Substitutions in a minibinder against a Lentzea DUF5753 protein

An arginine stands at the end of a helix on the target, a DUF5753 domain-containing protein from Lentzea, and the starting 91-residue minibinder surrounded it with aromatic and acidic side chains. All structures and outcomes described here were computed, with each design judged at its predicted interface, and none was measured.

Target sequence: MNGNAMALRLGWDPSKVSTIERGKFRPSEIDLVQYLTMCGKDIDFFNDFKRRYRNAFEEYIVQIPDNLRTVAMAESTAKSIMAYDGQTVPGLFQTPEYAQGVYRTAGLVTEERIPALVEFRTQRQAILRRAMRPTCLFYVHEHALRTKVGDEQVMAGQYARLLTKAFMIRIIPADTAVIASSCTLWEYEKQMSVAFVETDLANVFVQDPGAIVRTRLLFDRLANLALDAGQSRRVLAEYAGQPREDFDDAGTCMA

Starting binder sequence: GYLEDLKSYLQKVKNAPPDEYDQAFAELMFFLIDSAEDRVNRKRKAFREIFADDPESEELKEIDKVLDAQQAVVNKVTAKHVKFLIKRAKQ

This is the structural model for those sequences.
């Protein structure tokens, strides 16, 4: 039965059938039941197809920015977290002052909203101190270390924070080109992996198998481009050990 | 909870072979410092909620001073640990 004949029997526009068959339109569950019934499939086939269909069309989930609850849930249940950060320090390592600086530099939220957003970002960092924490590896491009989002003291505090967590960090040197968006890969014991991209316009969660394979390929390449653990620790120590000019004496306490 | 995690980190340091000791120690220090700072932050949030109807109260101001002193101790330990890590990284 061709698409035009199917549309006629279902009372649908022929373009609806073609669009559904190509995966360009997300039909309702009722539409799906009607379509499969006209194809002569039994209830067992329908239940299996419904499961596969839902996965295929929900492989890209897009949420508005500032809704971090899905991110927090995804990362708290992960067995492993890998991330690449090319522009700013990873959110899981940001000091409150640095995170405030990021929101202020971006300028996309009101000053009134910033304290709550910073608090939420800081609170999600608790997953890192659990003894049974996810296996974590963060690839941080040296450009992210050089992005100034606060004054000298804010940046120094952020570098010190990164150094105390250096065992989870690998540095990509400044002269090494990485043509990739910042992203995160969450691996789970018995669930599909999720890739995550945070943008100013949207938070994007991806489970498409081809996209996950490409994301793993990216991290395999980053592992080869990055400095090893000792070298990465030395780079972080250099940034954390940069002299700061205090016009007062050495009695000013560093954060 | 906290005690179970602390025991796990301490066990790692106690049992670490020489080539793994520095990482085990860094993980323990990260845990101690981050947990201490989290406790200060949670206390501050809790008292801010208790005094939500009177954020200018003198009682809240005095509580904030106590919490600032606790944060200062965390900052001092952090600074000493950072200096150690910088020195170690040059070796």
């Amino acid at each position: 039965m061709n698409g035009n004949a199917m549309a006629l029997r279902l009372g649908w526009d022929p373009s609806k059938v073609s669009t559904i068959e190509r995966g360009k339109f997300r039909p309702s569950e009722i539409d799906l039941v009607q379509y499969l019934t006209m194809c002569g499939k039994d209830i067992d086939f329908f239940n299996d197809f419904k499961r596969r269909y839902r996965n295929a069309f929900e492989e890209y989930i897009v949420q508005i920015p500032d809704n971090l609850r899905t991110v927090a849930m995804a990362e708290s249940t992960a067995k492993s977290i890998m991330a690449y950060d090319g522009q700013t320090v990873p959110g899981l390592f940001q000091t409150p002052e640095y995170a405030q600086g990021v929101y202020r530099t971006a300028g996309l939220v009101t000053e009134e909203r910033i304290p709550a957003l910073v608090e939420f970002r800081t609170q999600r960092q608790a997953i890192l101190r659990r003894a049974m924490r996810p296996t974590c590896l963060f690839y941080v491009h040296e450009h992210a270390l050089r992005t100034k989002v606060g004054d000298e003291q804010v940046m120094a505090g952020q570098y010190a924070r990164l150094l105390t967590k250096a065992f989870m960090i690998r540095i990509i040197p400044a002269d090494t080109a990485v043509i990739a968006s910042s992203c995160t890969l969450w691996e789970y014991e018995k669930q599909m992996s999720v890739a995550f991209v945070e943008t100013d316009l949207a938070n994007v969660f991806v489970q498409d198998p081809g996209a996950i394979v490409r994301t793993r390929l990216l991290f395999d390449r980053l592992a080869n481009l990055a400095l090893d653990a000792g070298q990465s620790r030395r780079v972080l120590a250099e940034y954390a050990g940069q002299p700061r000019e205090d016009f007062d004496d050495a009695g000013t306490c560093m954060a | 909870g906290y005690l179970e995690d602390l025991k796990s980190y301490l066990q790692k340091v106690k049992n670490a072979p020489p080539d793994e000791y520095d990482q085990a120690f860094a993980e323990l220090m990260f845990f101690l410092i981050d947990s201490a700072e989290d406790r200060v932050n949670r206390k501050r949030k809790a008292f801010r909620e208790i005094f939500a109807d009177d954020p200018e109260s003198e009682e809240l101001k005095e509580i904030d001073k106590v919490l600032d002193a606790q944060q200062a101790v965390v900052n001092k330990v952090t600074a000493k640990h950072v200096k150690f890590l910088i020195k170690r990284a040059k070796q």

That arginine, R129, lay against F30, F31, D34 and D38 of binder helix 2. Helix 1 met the target loop from R130 to R133, and helix 3 rested on a largely nonpolar patch around target L163 and A237. Each mutant was made from the working design, the best up to that point, and compared with it.

Mutant 1. The substitutions were E to K at position 27 and V to A at position 82. Binder E27 had formed a salt bridge with target R133 and touched F167, while V82 had rested on A160. Predicted affinity decreased sharply, and the model could not place the binder reliably. A lysine facing R133 would turn attraction into repulsion, and alanine would cover less of A160, so either may have contributed.

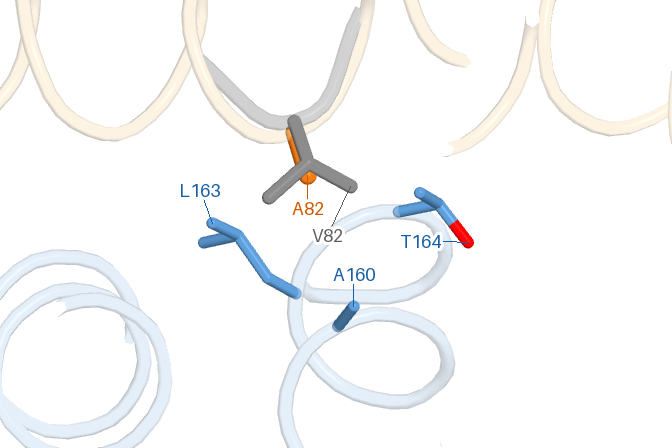
V to A at binder position 82 near target A160, L163 and T164, with the old side chain gray, the new one orange and target residues blue. Throughout, dashed lines are the polar contacts of just the one model drawn; the text counts only contacts that most of the models share.

Mutant 2. Next came D to F at position 34 and A to D at position 89. Binder D34 had paired with target R129, and A89 had lain against R234. The calculation strongly disfavored this mutant and gave no dependable complex. Phenylalanine cannot balance the charge of R129, and aspartate may have been too polar for the spot alanine had occupied.

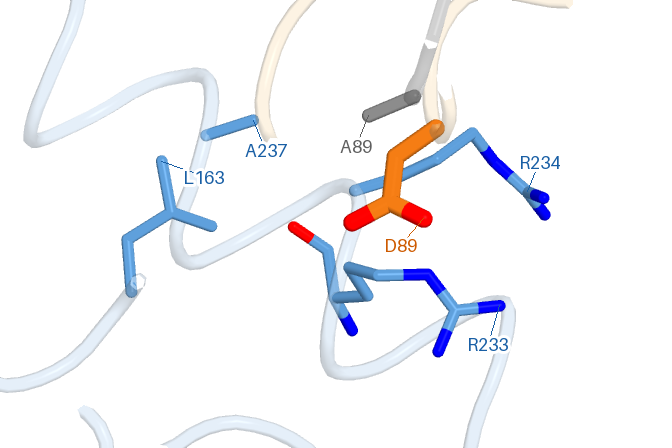
A to D at position 89, laid onto the earlier pose, with target L163, R233, R234 and A237.

Mutant 3. This mutant combined D to Q at position 38 with L to I at position 85. Binder D38 had also formed a salt bridge with target R129, and L85 had covered L163 and T164. By the model, binding became far less likely, with no trustworthy arrangement of the chains. Glutamine gives up the negative charge, while isoleucine branches close to the backbone and may fit the helix less well.

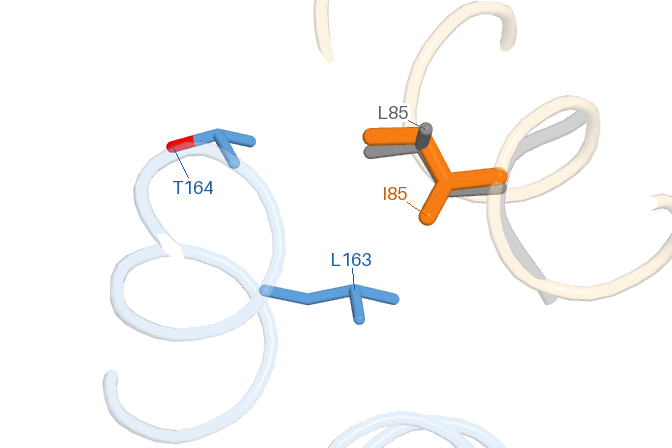
L to I at position 85, with target L163 and T164.

Mutant 4. The changes were K to R at position 12 and N to Y at position 41. Binder K12 had sat near the like charge of target R133, and N41 had made no lasting contact. Predicted affinity increased, and this became the working design. R12, though still near R133, touched A131 and hydrogen-bonded to its backbone, while Y41 reached P96 and hydrogen-bonded to E119. Binder D34 gained a salt bridge with K165, but E37 lost its bridge with R161, K45 its bridge with E119, and L85 its contact with T164. The larger side chains probably helped by reaching unused surface, in unknown shares.

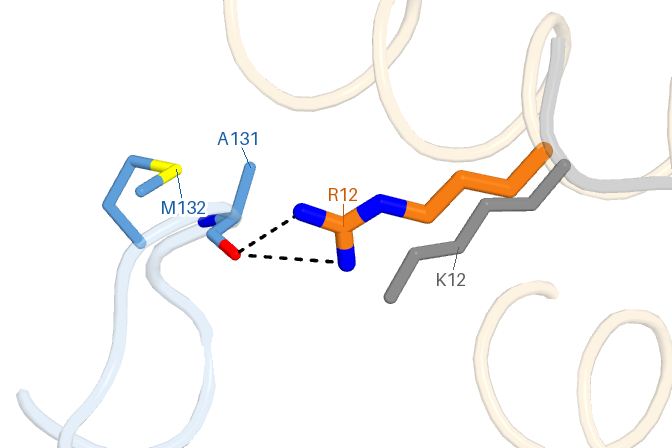
K to R at position 12, with target A131 and M132.

Mutant 5. Here the substitutions were D to L at position 5 and A to Q at position 89. Binder D5 had touched target R130 and A131 and hydrogen-bonded to the A131 backbone; A89 had touched R234. The pair was predicted to be severely damaging. L5 stayed against the loop without the hydrogen bond, and binder Y9 lost its bonds to the backbone of R129 and R130. Q89 added contact with R233 and a bond to the R234 backbone, which apparently could not offset the loosened hold on the loop.

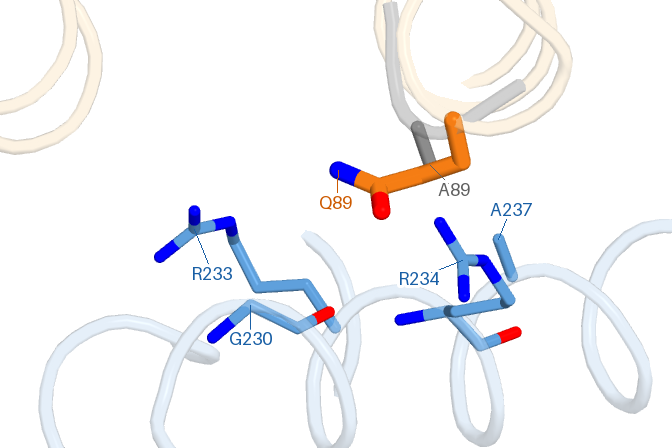
A to Q at position 89, with target R233, R234 and A237.

Mutant 6. S to N at position 8 was paired with V to W at position 82. Binder S8 had only grazed target A131, and V82 had rested on A160. The mutant was much less likely to bind, by the model. N8 settled against A131, W82 met L163 and A240 instead of A160, and binder Y9 lost side-by-side contact with R130. Tryptophan may have been too bulky here, though the contacts do not clearly account for so large a loss.

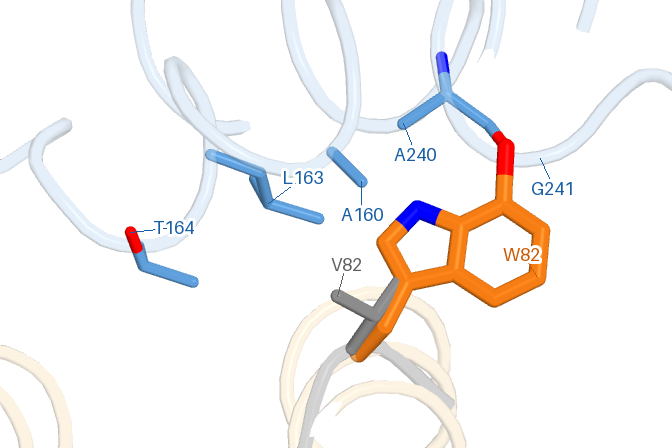
V to W at position 82, with target A160, L163, T164 and A240.

Mutant 7. Helix 2 received E to D at position 27 and F to H at position 30. Binder E27 had engaged target R133 and F167, while F30 had nestled among L128, R129, K165 and F167. Predicted affinity fell steeply. D27 preserved the glutamate's contacts, whereas H30 gained a hydrogen bond to K165 but lost R129, and binder R42 came near the like charge of R129. A smaller, more polar ring probably suited this greasy hollow poorly, although the shorter acid may also have mattered.

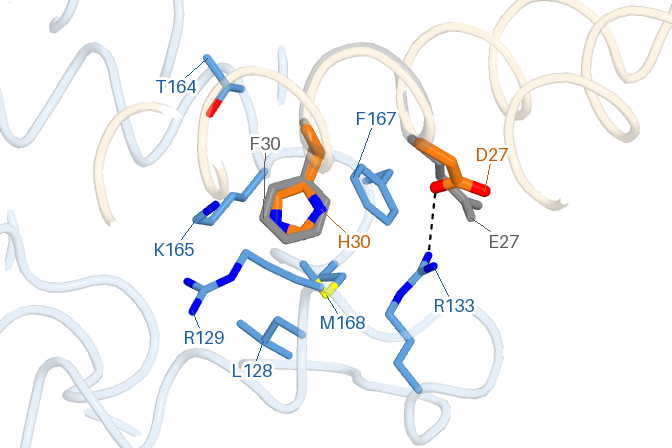
F to H at position 30 and E to D at position 27, with target L128, R129, R133, K165 and F167.

Mutant 8. The substitutions were R to A at position 39 and K to V at position 45. Binder R39 had no persistent target contact, and K45 had leaned on target E119. The calculation favored this mutant, which became the working design. A39 stayed clear of the target and V45 still touched E119. Binder E37 regained its salt bridge with R161, although E49 drew near the like charge of E119. Shedding positive charge may have helped against this arginine-rich site, but neither substitution was tested alone.

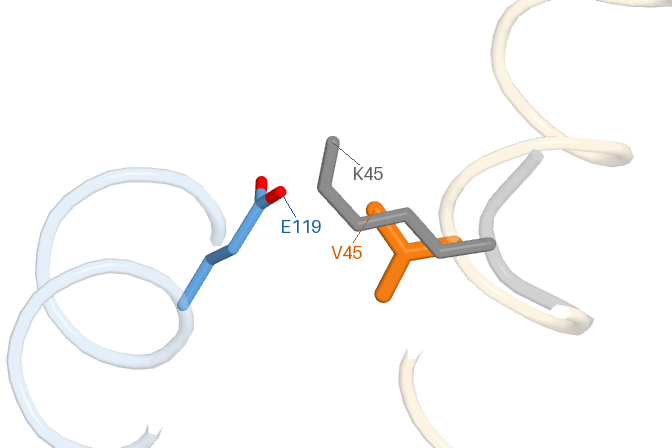
K to V at position 45, with target E119.

Mutant 9. This one carried Y to F at position 9 and K to E at position 80. Binder Y9 had touched target R130 and A131 and hydrogen-bonded to R133 and the backbone of R129 and R130. K80 had no regular partner on the target. Predicted affinity decreased. F9 kept the ring contacts but none of the hydrogen bonds, and E80 found no partner either, so the missing hydroxyl was the likelier cause.

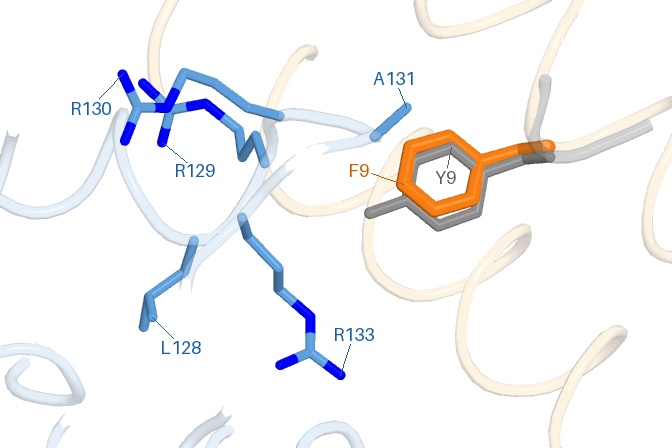
Y to F at position 9, with target R129, R130, A131 and R133.

Mutant 10. Two starting residues returned, through R to K at position 12 and V to K at position 45. Binder R12 had bonded to the backbone of target A131, and V45 had touched E119. Binding was less likely, by the model. K12 made no stable contact, and although K45 formed a salt bridge with E119, binder E37 lost its bridge with R161. The new ion pair seemingly did not repay what was lost elsewhere.

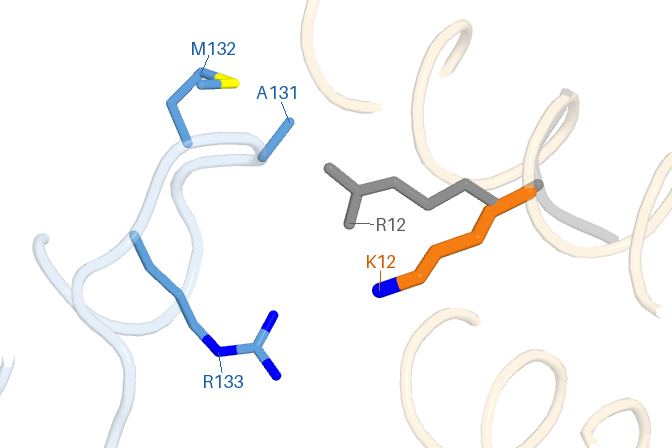
R to K at position 12, with target A131, M132 and R133.

Mutant 11. The changes were D to N at position 34 and D to Q at position 38. Both binder aspartates had formed salt bridges with target R129, and D34 also with K165. The mutant was heavily disfavored by the calculation, and its placement was uncertain. Amides can still make hydrogen bonds, so the result suggested that charge itself mattered at one or both positions.

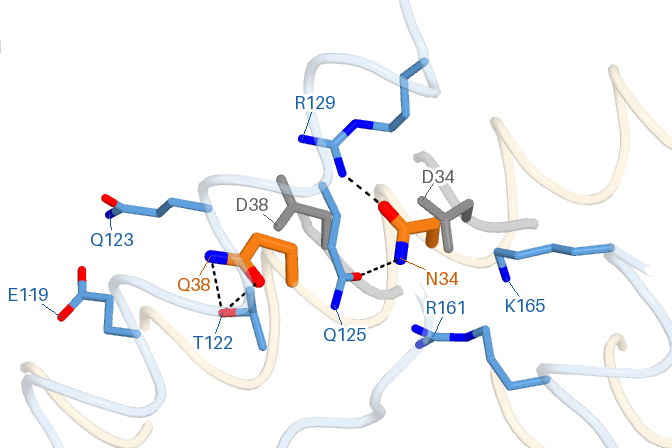
D to N at position 34 and D to Q at position 38, with target Q125, R129, R161 and K165.

Mutant 12. D to K at position 34 came with E to D at position 49. Binder D34 had bridged target R129 and K165, while E49 had sat near the similarly charged E119. The combination was predicted to be highly damaging, and no credible complex emerged. Placing a lysine between positive target side chains seemed a likelier cause than shortening an acid at the edge.

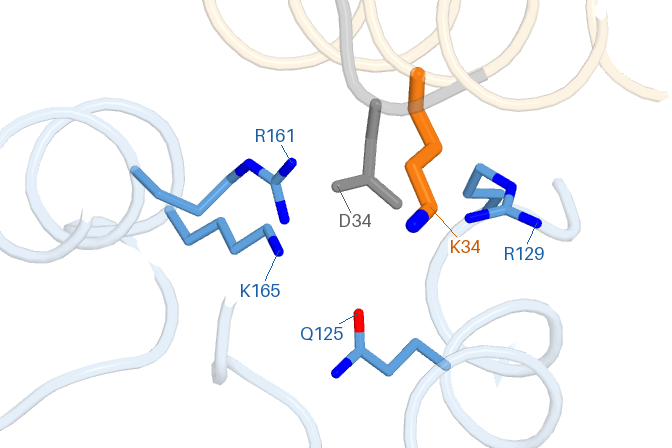
D to K at position 34, laid onto the earlier pose, with target R129, R161 and K165.

Mutant 13. The substitutions were A to F at position 26 and F to L at position 30. Binder A26 had brushed target T164 and F167, and F30 had spanned L128, R129, K165 and F167. Predicted affinity went down. F26 lay against F167, but L30 no longer reached L128 or R129. Binder Q23 and E27 also lost contact with F167, and Y9 lost its bond to R133. Leucine probably underfilled the hollow, while the new ring may have displaced its neighbors.

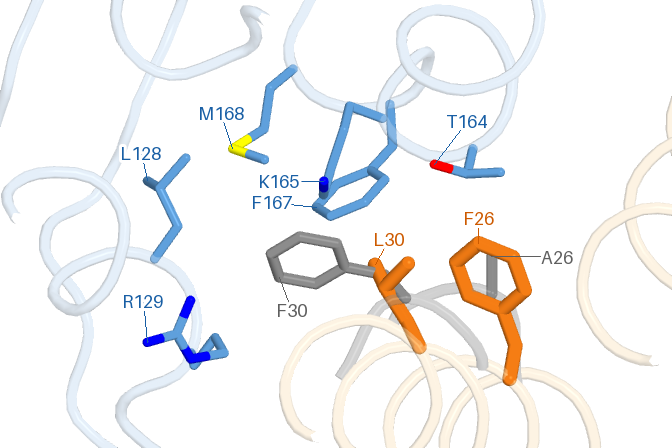
F to L at position 30 and A to F at position 26, with target L128, R129, K165 and F167.

Mutant 14. Helix 3 received K to R at position 76 and A to M at position 79. Neither binder residue had consistently touched the target. The model made this mutant far less likely to bind. The new side chains formed no lasting target contacts either, so the contacts left the result unexplained.

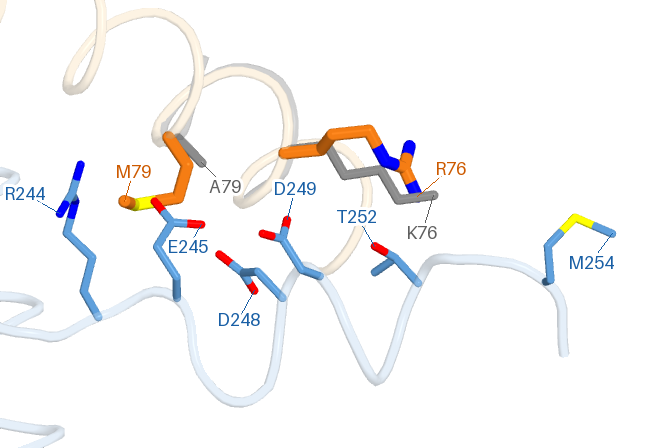
A to M at position 79 and K to R at position 76, with target R244, E245, D248 and D249.

Mutant 15. R to K at position 12 was combined with Y to N at position 41. Binder R12 had held target A131, and Y41 by then lay across P96, E119 and T122. Predicted affinity dropped markedly. The binder shifted on the target, K12 retained only its proximity to the like charge of R133, and N41 lost the tyrosine's contacts. The drop exceeded that of mutant 10, which shared K12, hinting that Y41 helped to seat the binder.

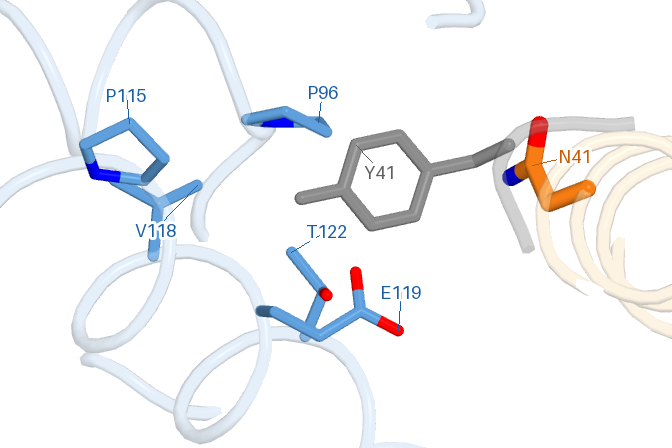
Y to N at position 41, with target P96, E119 and T122.

Mutant 16. The changes were F to Q at position 30 and I to S at position 86. Binder F30 had filled the hollow beside target R129 and F167, and I86 had covered A237 and A240. The calculation strongly disfavored the pair and left the binder's position unresolved. Both substitutions traded a hydrophobic side chain for a polar one, presumably weakening separate parts of the interface at once.

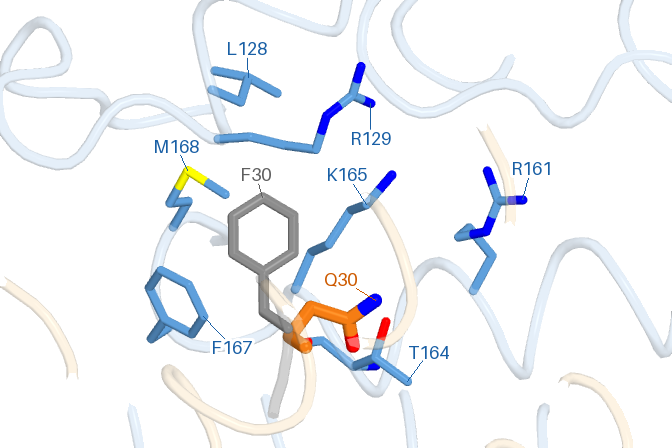
F to Q at position 30, laid onto the earlier pose, with target L128, R129, K165 and F167.

Mutant 17. This mutant carried D to A at position 34 and Y to N at position 41. Binder D34 had paired with target R129 and K165, and Y41 had covered P96, E119 and T122. By the model it was much less likely to bind, and no reliable complex was found. The lost charge and the lost ring were both plausible causes.

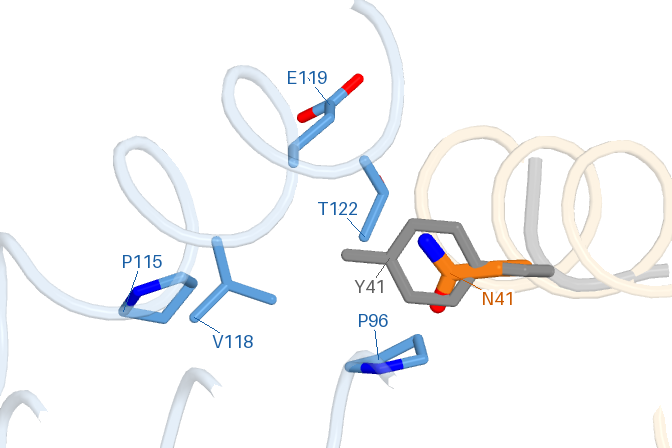
Y to N at position 41, laid onto the earlier pose, with target P96, E119 and T122.

The best design overall was mutant 8, carrying R12, A39, Y41 and V45. Its interface was modelled with confidence, and its predicted affinity was far above that of the start.

Final binder sequence: GYLEDLKSYLQRVKNAPPDEYDQAFAELMFFLIDSAEDAVYRKRVAFREIFADDPESEELKEIDKVLDAQQAVVNKVTAKHVKFLIKRAKQ

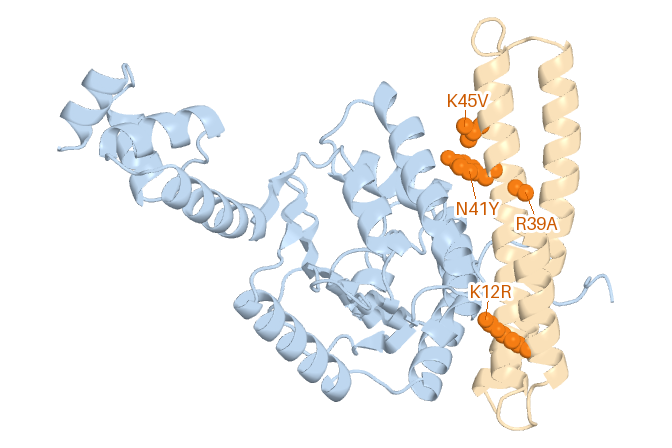
The final complex, with the target pale blue, the binder pale orange and side chains that differ from the start as orange spheres.

Because substitutions came in pairs, preferences at single positions remained inferences. The predictions favored acids at binder positions 34 and 38 around target R129, with E27 facing R133 and E37 facing R161. They favored phenylalanine at position 30, against L128, R129, K165 and F167. Along the target loop they favored side chains able to hydrogen-bond to its backbone: D5, Y9 and R12. Tyrosine at position 41 appeared to suit the surface around P96, E119 and T122, and valine sufficed at position 45. On helix 3, the favored designs kept nonpolar V82, L85, I86 and A89.

The calculations argued against neutralizing or reversing the acids facing R129, reversing the charge at position 27, removing the hydroxyl of Y9, putting smaller or more polar residues at position 30, and changing the size or polarity of the helix 3 contacts. A new hydrogen bond or salt bridge was not enough to raise predicted affinity when established contacts were lost along with it.